Mutating a nanobody against a DUF1883 domain-containing protein

The target, a bacterial DUF1883 domain-containing protein: MNFLHYELRLKKGDVVEVKIDKQANVQLLDEISFTNYKKGKKYSSIGGLSKDLLVKLTSPYKGLWHLVVDLGGHAGTVKASVQVNKG

The starting nanobody, numbered sequentially along its chain: QVQLVESGGGSVQAGGSLRLSCAASGKISIIKYMGWFRQAPGKEREGVAALSADGGWTYYADSVKGRFTVSLDNAKNTVYLQMNSLKPEDTALYYCAASDGWVSKPLTVENYDYWGQGTQVTVSA

In silico complex, binder last:
Amino acid sequence: MNFLHYELRLKKGDVVEVKIDKQANVQLLDEISFTNYKKGKKYSSIGGLSKDLLVKLTSPYKGLWHLVVDLGGHAGTVKASVQVNKG
Amino acid sequence: QVQLVESGGGSVQAGGSLRLSCAASGKISIIKYMGWFRQAPGKEREGVAALSADGGWTYYADSVKGRFTVSLDNAKNTVYLQMNSLKPEDTALYYCAASDGWVSKPLTVENYDYWGQGTQVTVSA
């Protein structure tokens, strides 16, 4: 499965800003959810499909978070840039 | 807390068309994916087509690509499977299914939590 992956250490209220070049899934996953994502198992996330090219996701609690950008399992590439704004 | 009711099954000759419907009710706001699965006698249930509830992604088994189309009517909370150019090997009990979580493999039976009772499709030569 092709995906972009960024490991981010976040605090509650931090905002992850993601600029994408096309419609994509943009999701913030905790450790358990990222493990399930990689295994093809059902998982939970913050975010989802974005048709907007600027995405803002807010961390609900402190920890190591996994930002994932993918095309829903479809072929192709997506470009992303990521900036964290402290909340 | 999600109920799914399929309809639209029936008998057709090869080359014909059918449209299946799946009406969803209950806590439908929790649904992330809906899909169509089928099971022929003596075979394992297999994924046919699926879509994300947000409308961004559709998925098809290789055996049905170009012939089947999955779609969603949000106003009616109803998922459709348009089946064209039907073949005898499409004969099966067709199930509607829904998942209340995100999935990276949307045609995998094990990722779905809610199931309908099925509607029979029979395609004669």

All structures and outcomes here are a structural model's predictions, unverified by experiment.

1. Q: In the starting design, the first running best, Ser29 (CDR1) makes no steady contact, Gly56 (CDR2) grazes target Gln23 and Leu49, and Val103 (CDR3) rests on target Lys42. True or false: S29F+G56S+V103L is predicted to favor binding.

A: True, and the mutant becomes the running best. Leu103 stays on Lys42, which binder Asp113 now also packs against. Phe29 makes no steady contact, and binder Asp54 and Trp57 lose their hold on target Leu49 and Asn25, respectively. Leucine may cover the lysine's hydrocarbon stem better, but no mutation is isolated here.

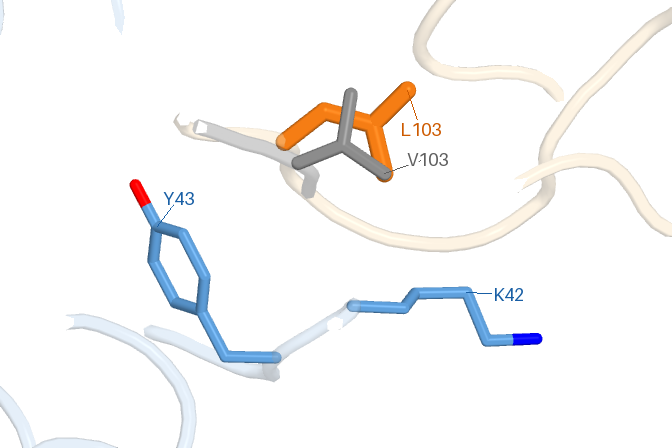
V103L beside target Lys42 and Tyr43, with the old side chain gray, the new one orange and target residues blue. These views use one predicted model apiece and draw its polar contacts as dashes; a bond that most other predictions lack is treated as absent in the text.

2. Q: Binder Lys105 (CDR3) lies against target Gly40. True or false: compared with the running best, K105G changes predicted binding very little.

A: False; it deteriorates sharply. Gly105 hardly reaches Gly40, and binder Asp113 stops packing on target Lys42. Glycine probably both removes a contact surface and loosens the loop.

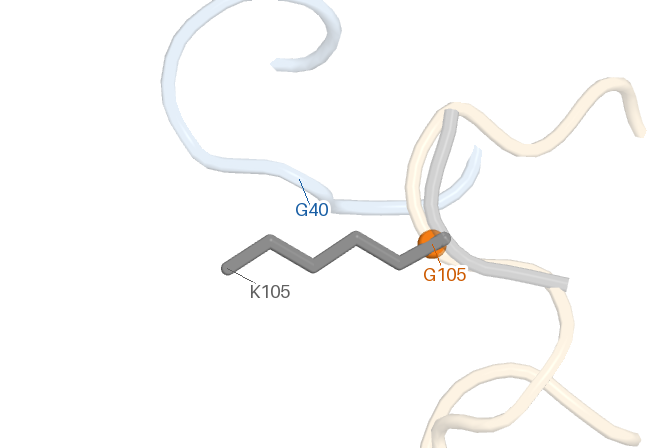
K105G beside target Gly40.

3. Q: Binder Tyr33 (CDR1) has no steady contact. In CDR3, Ser104 touches target Met1 and Tyr37, hydrogen-bonding to the latter's backbone, and Asp113 forms a salt bridge with target Lys42. Is Y33V+S104Y+D113M predicted to bind better than the running best?

A: No, far worse, and the model cannot place it reliably. Methionine cannot keep the salt bridge, but any of the mutations could be responsible.

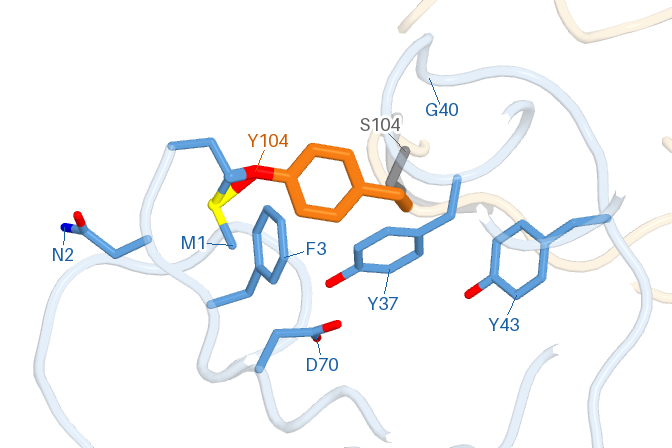
S104Y with target Met1, Tyr37 and Asp70 among its neighbors.

4. Q: Binder Tyr33 has no steady partner, while in CDR2 Asp54 brushes target Leu49 and Tyr59 lies on target Gly72 and His74, hydrogen-bonding to the Gly72 backbone. True or false: Y33E+D54T+Y59P would favor binding in the model.

A: False; it would strongly disfavor it, and no trustworthy arrangement emerges. Proline lacks tyrosine's aromatic face and hydroxyl and may distort the backbone, though its share of the loss is unknown.

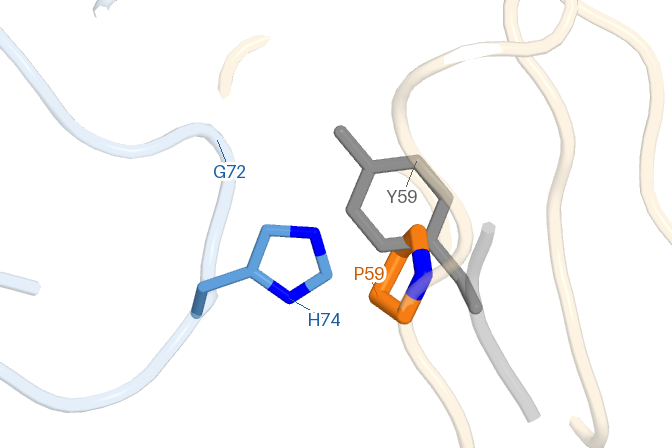
Y59P beside target Gly72 and His74.

5. Q: Binder Tyr33 makes no lasting contact, and Asp100 (CDR3) forms a salt bridge with target Lys42. True or false: Y33H+D100Y changes predicted binding very little.

A: False; it falls steeply, and the complex is too uncertain to read. Losing a negative charge beside Lys42 is a plausible cause. Every mutant without a reliable placement so far also replaces Tyr33, which might support the binding loops.

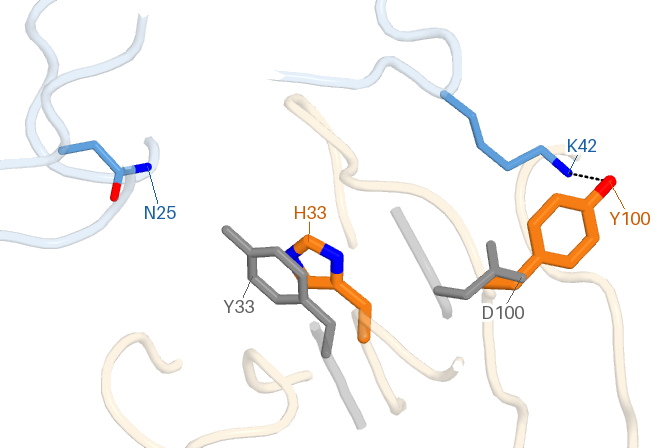
D100Y and Y33H with target Asn25 and Lys42.

6. Q: Binder Ser52 (CDR2) skims target Leu49, Tyr59 lies on target Gly72 and His74, and Asp113 pairs with target Lys42. Is S52T+Y59N+D113T expected to be a better binder than the running best?

A: No, a much poorer one. Asn59 keeps the hydrogen bond to Gly72 without the ring's packing, Thr113 trades the salt bridge for a hydrogen bond, and Thr52 has no steady contact. Binder Trp102 also loses target Ser45 and Gly48. Hydrogen bonds alone seem poor substitutes for a ring and a charge.

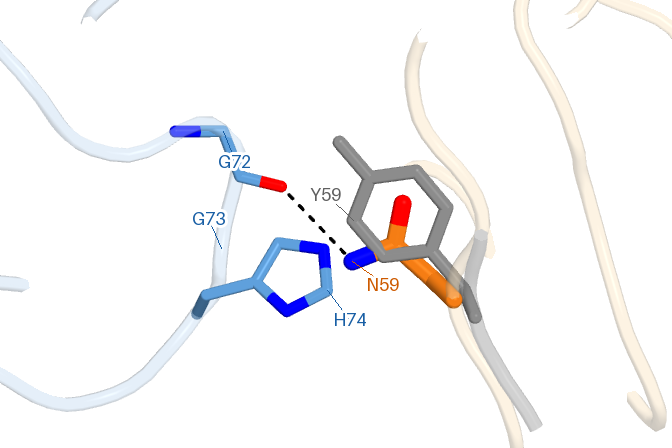
Y59N beside target Gly72, Gly73 and His74.

7. Q: Binder Ser56 lightly touches target Gln23, Leu49 and Lys51. True or false: relative to the running best, S56G is predicted to favor binding.

A: True, and this becomes the running best. Gly56 itself touches little, but binder Asp54 regains Leu49, and Trp57 again packs on and hydrogen-bonds to target Asn25. Glycine probably lets the CDR2 turn seat its neighbors properly, so the first mutant apparently gained despite its serine.

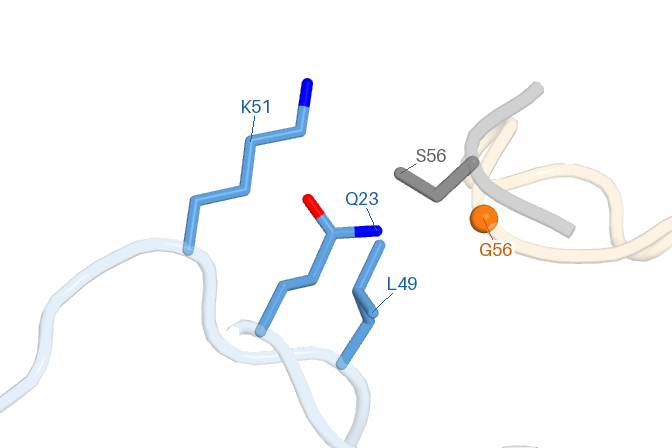
S56G near target Gln23, Leu49 and Lys51.

8. Q: Binder Asp100 pairs with target Lys42. True or false: D100G makes very little difference to predicted binding.

A: False; binding deteriorates. Gly100 has no steady contact, and added packing by binder Trp102 on target Ser44 and Ser104 on target Met1 does not compensate. The salt bridge appears useful even with binder Asp113 serving the same lysine.

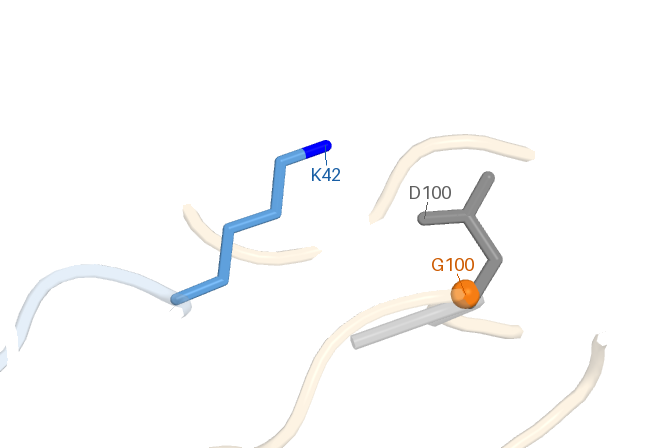
D100G beside target Lys42.

9. Q: Binder Trp57 (CDR2) nestles among target Ala24, Asn25, Leu49, Leu71, Gly72 and His74, hydrogen-bonding to Asn25. Is W57F predicted to bind better than the running best?

A: No, they are on par, and Trp57 stays. Phe57 loses Ala24 and the hydrogen bond but keeps the remaining packing, suggesting that the aromatic surface matters most.

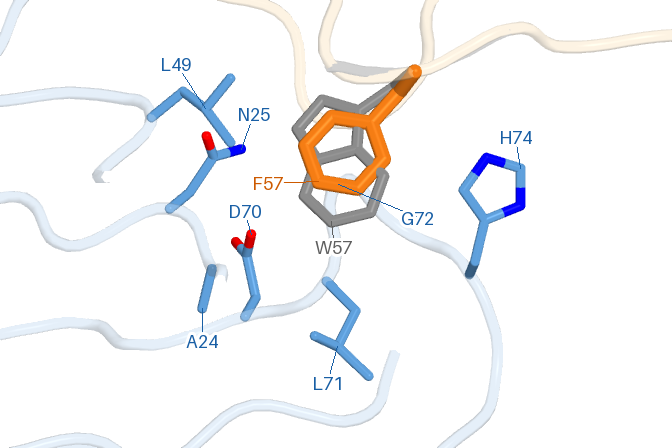
W57F among target Asn25, Leu49, Leu71, Gly72 and His74.

10. Q: In the binder's CDR3, Gly101 grazes target Lys42 and Tyr43, and Leu103 rests on Lys42. Trp102 contacts target Gln27, Tyr43 and Gly48, with a backbone hydrogen bond to Tyr43 and another bond to Ser45. True or false: G101W+W102A+L103F would favor binding in the model.

A: False; it would disfavor it heavily. Trp101 packs on target Lys42, Tyr43 and Ser44, and Phe103 on Lys42, but Ala102 retains only Tyr43. Binder Asp100 loses its salt bridge and Ser104 its bond to target Tyr37, so the redistributed bulk may unseat the loop.

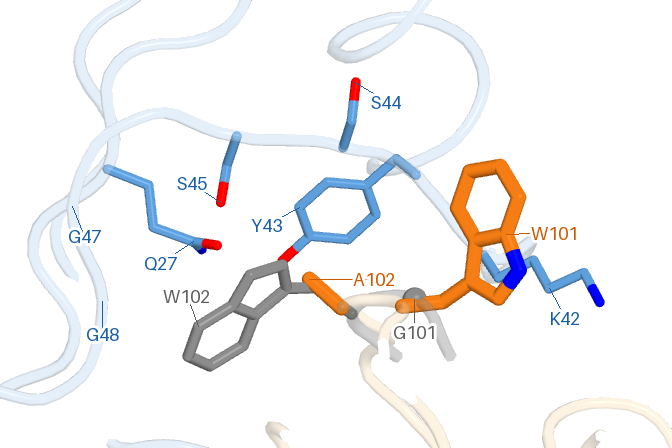
W102A and G101W near target Gln27, Lys42, Tyr43 and Ser45.

11. Q: Binder Tyr59 covers target Gly72 and His74, Asp100 pairs with target Lys42, and Lys105 leans on target Gly40. True or false: Y59R+D100E+K105Y changes predicted binding very little.

A: False; it drops sharply. Arg59 keeps only the hydrogen bond to Gly72, and Glu100 has no steady contact despite its charge, hinting that length matters too. Tyr105 keeps Gly40 and bonds to the target's Met1 backbone, apparently too little to offset the losses.

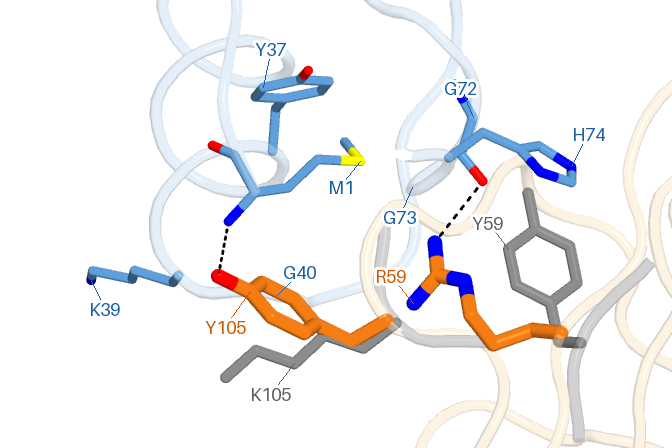
Y59R and K105Y with target Met1, Gly40, Gly72 and His74.

12. Q: Binder Gly56 skims target Gln23 and Leu49, while Asp100 and Asp113 both pair with target Lys42. Is G56S+D100S+D113T expected to bind better than the running best?

A: No, much worse. Both salt bridges vanish, leaving a hydrogen bond from Thr113. With Ser56, binder Asp54 again loses Leu49 and Trp57 its bond to target Asn25. The costs in the two loops probably add up.

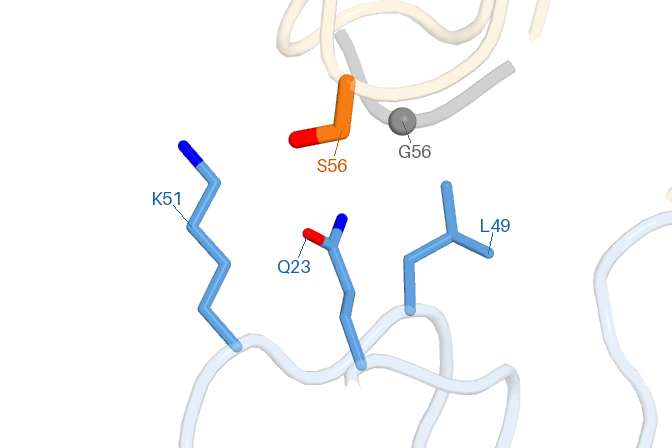
G56S near target Gln23, Leu49 and Lys51.

13. Q: Binder Asp54 rests on target Leu49, Leu103 on target Lys42, and Ser104 on target Tyr37, bonding to its backbone. True or false: D54L+L103A+S104G is predicted to favor binding.

A: False; it strongly disfavors it. Leu54 only brushes Leu49, Ala103 leaves Lys42, and Gly104 holds nothing steadily. Binder Trp57 and Thr58 lose hydrogen bonds to target Asn25 and His74. Trimming CDR3 may loosen the whole fit, though D54L could also contribute.

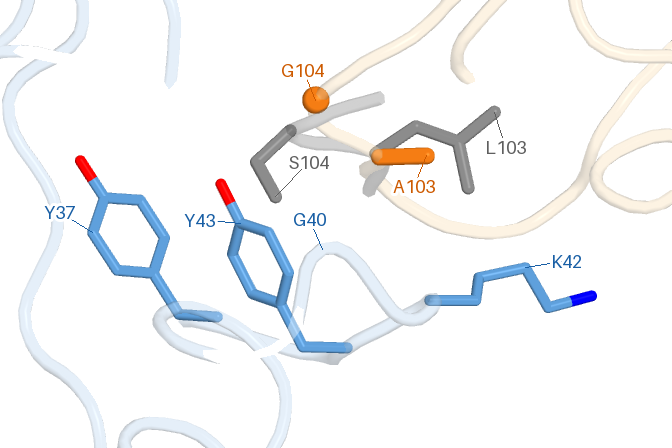
S104G and L103A near target Tyr37, Gly40, Lys42 and Tyr43.

14. Q: Binder Ser104 packs on target Tyr37 and hydrogen-bonds to its backbone. True or false: S104Y alone changes predicted binding very little.

A: False; binding deteriorates. Tyr104 reaches target Met1, Tyr37, Asp70 and Gly73, and bonds to the backbone of target Asn2 instead. However, binder Lys105 loses target Gly40, and Asn111 loses its bond to the target's Lys42 backbone. The ring seems to win contacts by displacing its neighbors.

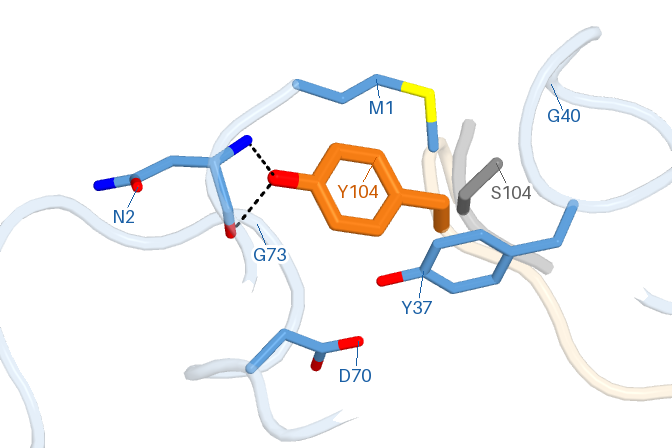
S104Y among target Met1, Asn2, Tyr37, Asp70 and Gly73.

15. Q: Binder Phe29 has no steady target contact. Is F29S predicted to be a better binder than the running best?

A: No, they are about level, and Phe29 stays. Ser29 makes no steady contact either. With this position neutral and serine unhelpful at 56, V103L is the likeliest source of the first mutant's gain.

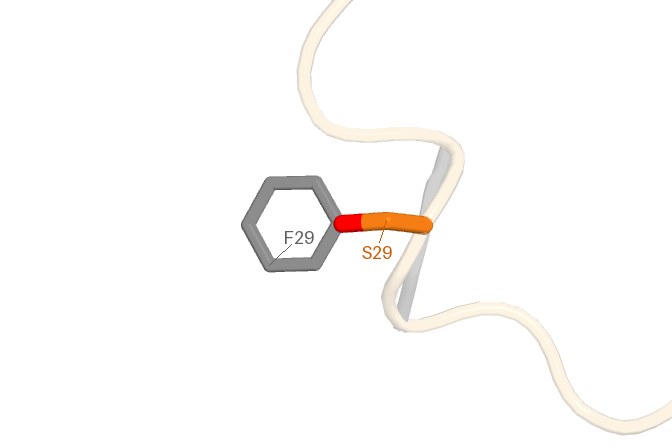
F29S, with no target residue close enough to draw.

16. Q: Binder Gly56 grazes target Gln23 and Leu49, and Trp57 spans the patch around target Asn25, Leu49, Leu71 and His74. True or false: G56D+W57L would favor binding in the model.

A: False; it would greatly disfavor it. Asp56 packs on Leu49 and gains a salt bridge with target Lys51, but Leu57 retains only Leu49, which binder Asp54 loses. The new charge pair apparently cannot replace the ring and the glycine together.

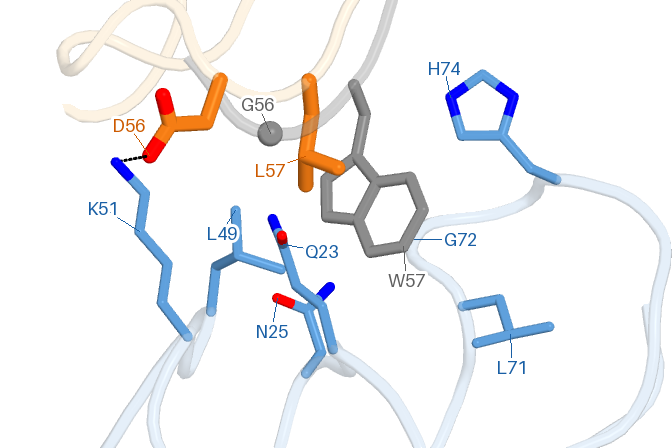
W57L and G56D near target Asn25, Leu49, Lys51 and His74.

17. Q: Binder Tyr59 lies on target Gly72 and His74, and Leu103 on target Lys42. True or false: Y59L+L103I changes predicted binding very little.

A: False; it worsens greatly. Leu59 merely grazes target Gly73, and Ile103 leaves Lys42, only brushing target Tyr43. Hydrophobicity alone seems insufficient: leucine lacks tyrosine's flat face and hydroxyl, and isoleucine branches closer to the backbone than leucine.

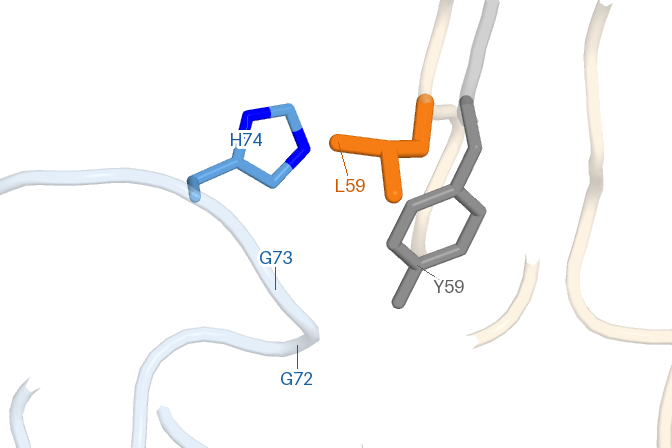
Y59L beside target Gly72, Gly73 and His74.

18. Q: Binder Thr58 (CDR2) hydrogen-bonds through its backbone to target His74. Trp102 packs on target Gln27, Tyr43 and Gly48 and bonds to Tyr43 and Ser45. Is T58N+W102Y predicted to bind better than the running best?

A: Yes, and it becomes the running best. Asn58 keeps the His74 bond. Tyr102 keeps the backbone bond to Tyr43 and packs along target Tyr43, Ser44 and Ser45, giving up tryptophan's other contacts. The smaller ring may suit this stretch, but neither mutation is tested alone.

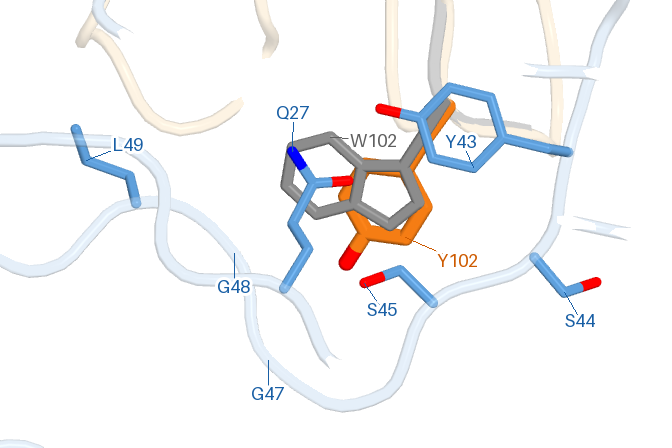
W102Y near target Gln27, Tyr43, Ser44 and Ser45.

The best design overall carries S29F+T58N+W102Y+V103L and is predicted, with a confidently modelled interface, to bind far better than the start: QVQLVESGGGSVQAGGSLRLSCAASGKIFIIKYMGWFRQAPGKEREGVAALSADGGWNYYADSVKGRFTVSLDNAKNTVYLQMNSLKPEDTALYYCAASDGYLSKPLTVENYDYWGQGTQVTVSA

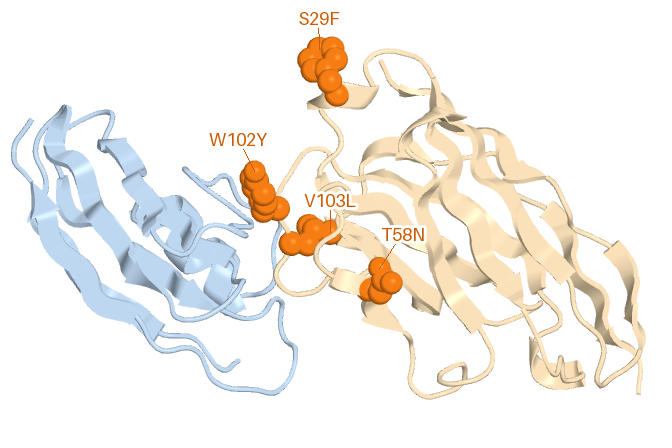
The final complex, with the target pale blue, the binder pale orange and side chains differing from the start as orange spheres.

The predictions favor a binder that grips two patches. Around target Lys42, they favor aspartates at binder positions 100 and 113 for the charge and leucine at 103 for packing. Nearby, they favor an aromatic residue at 102 whose backbone pairs with target Tyr43, a small serine at 104 bonding to target Tyr37, and a side chain at 105 that reaches target Gly40. At the patch of target Asn25, Leu49, Leu71, Gly72 and His74, they favor tryptophan or phenylalanine at binder position 57, tyrosine at 59 and glycine at 56. Position 29 accepts serine or phenylalanine.

The predictions argue against serine at 56, tyrosine at 104 and glycine at 100 or 105. Replacing Tyr33 or Asp113, or removing the rings at 57, 59 or 102, also looks risky, although those changes appear only in combination. New contacts offer little when they come at the expense of established ones.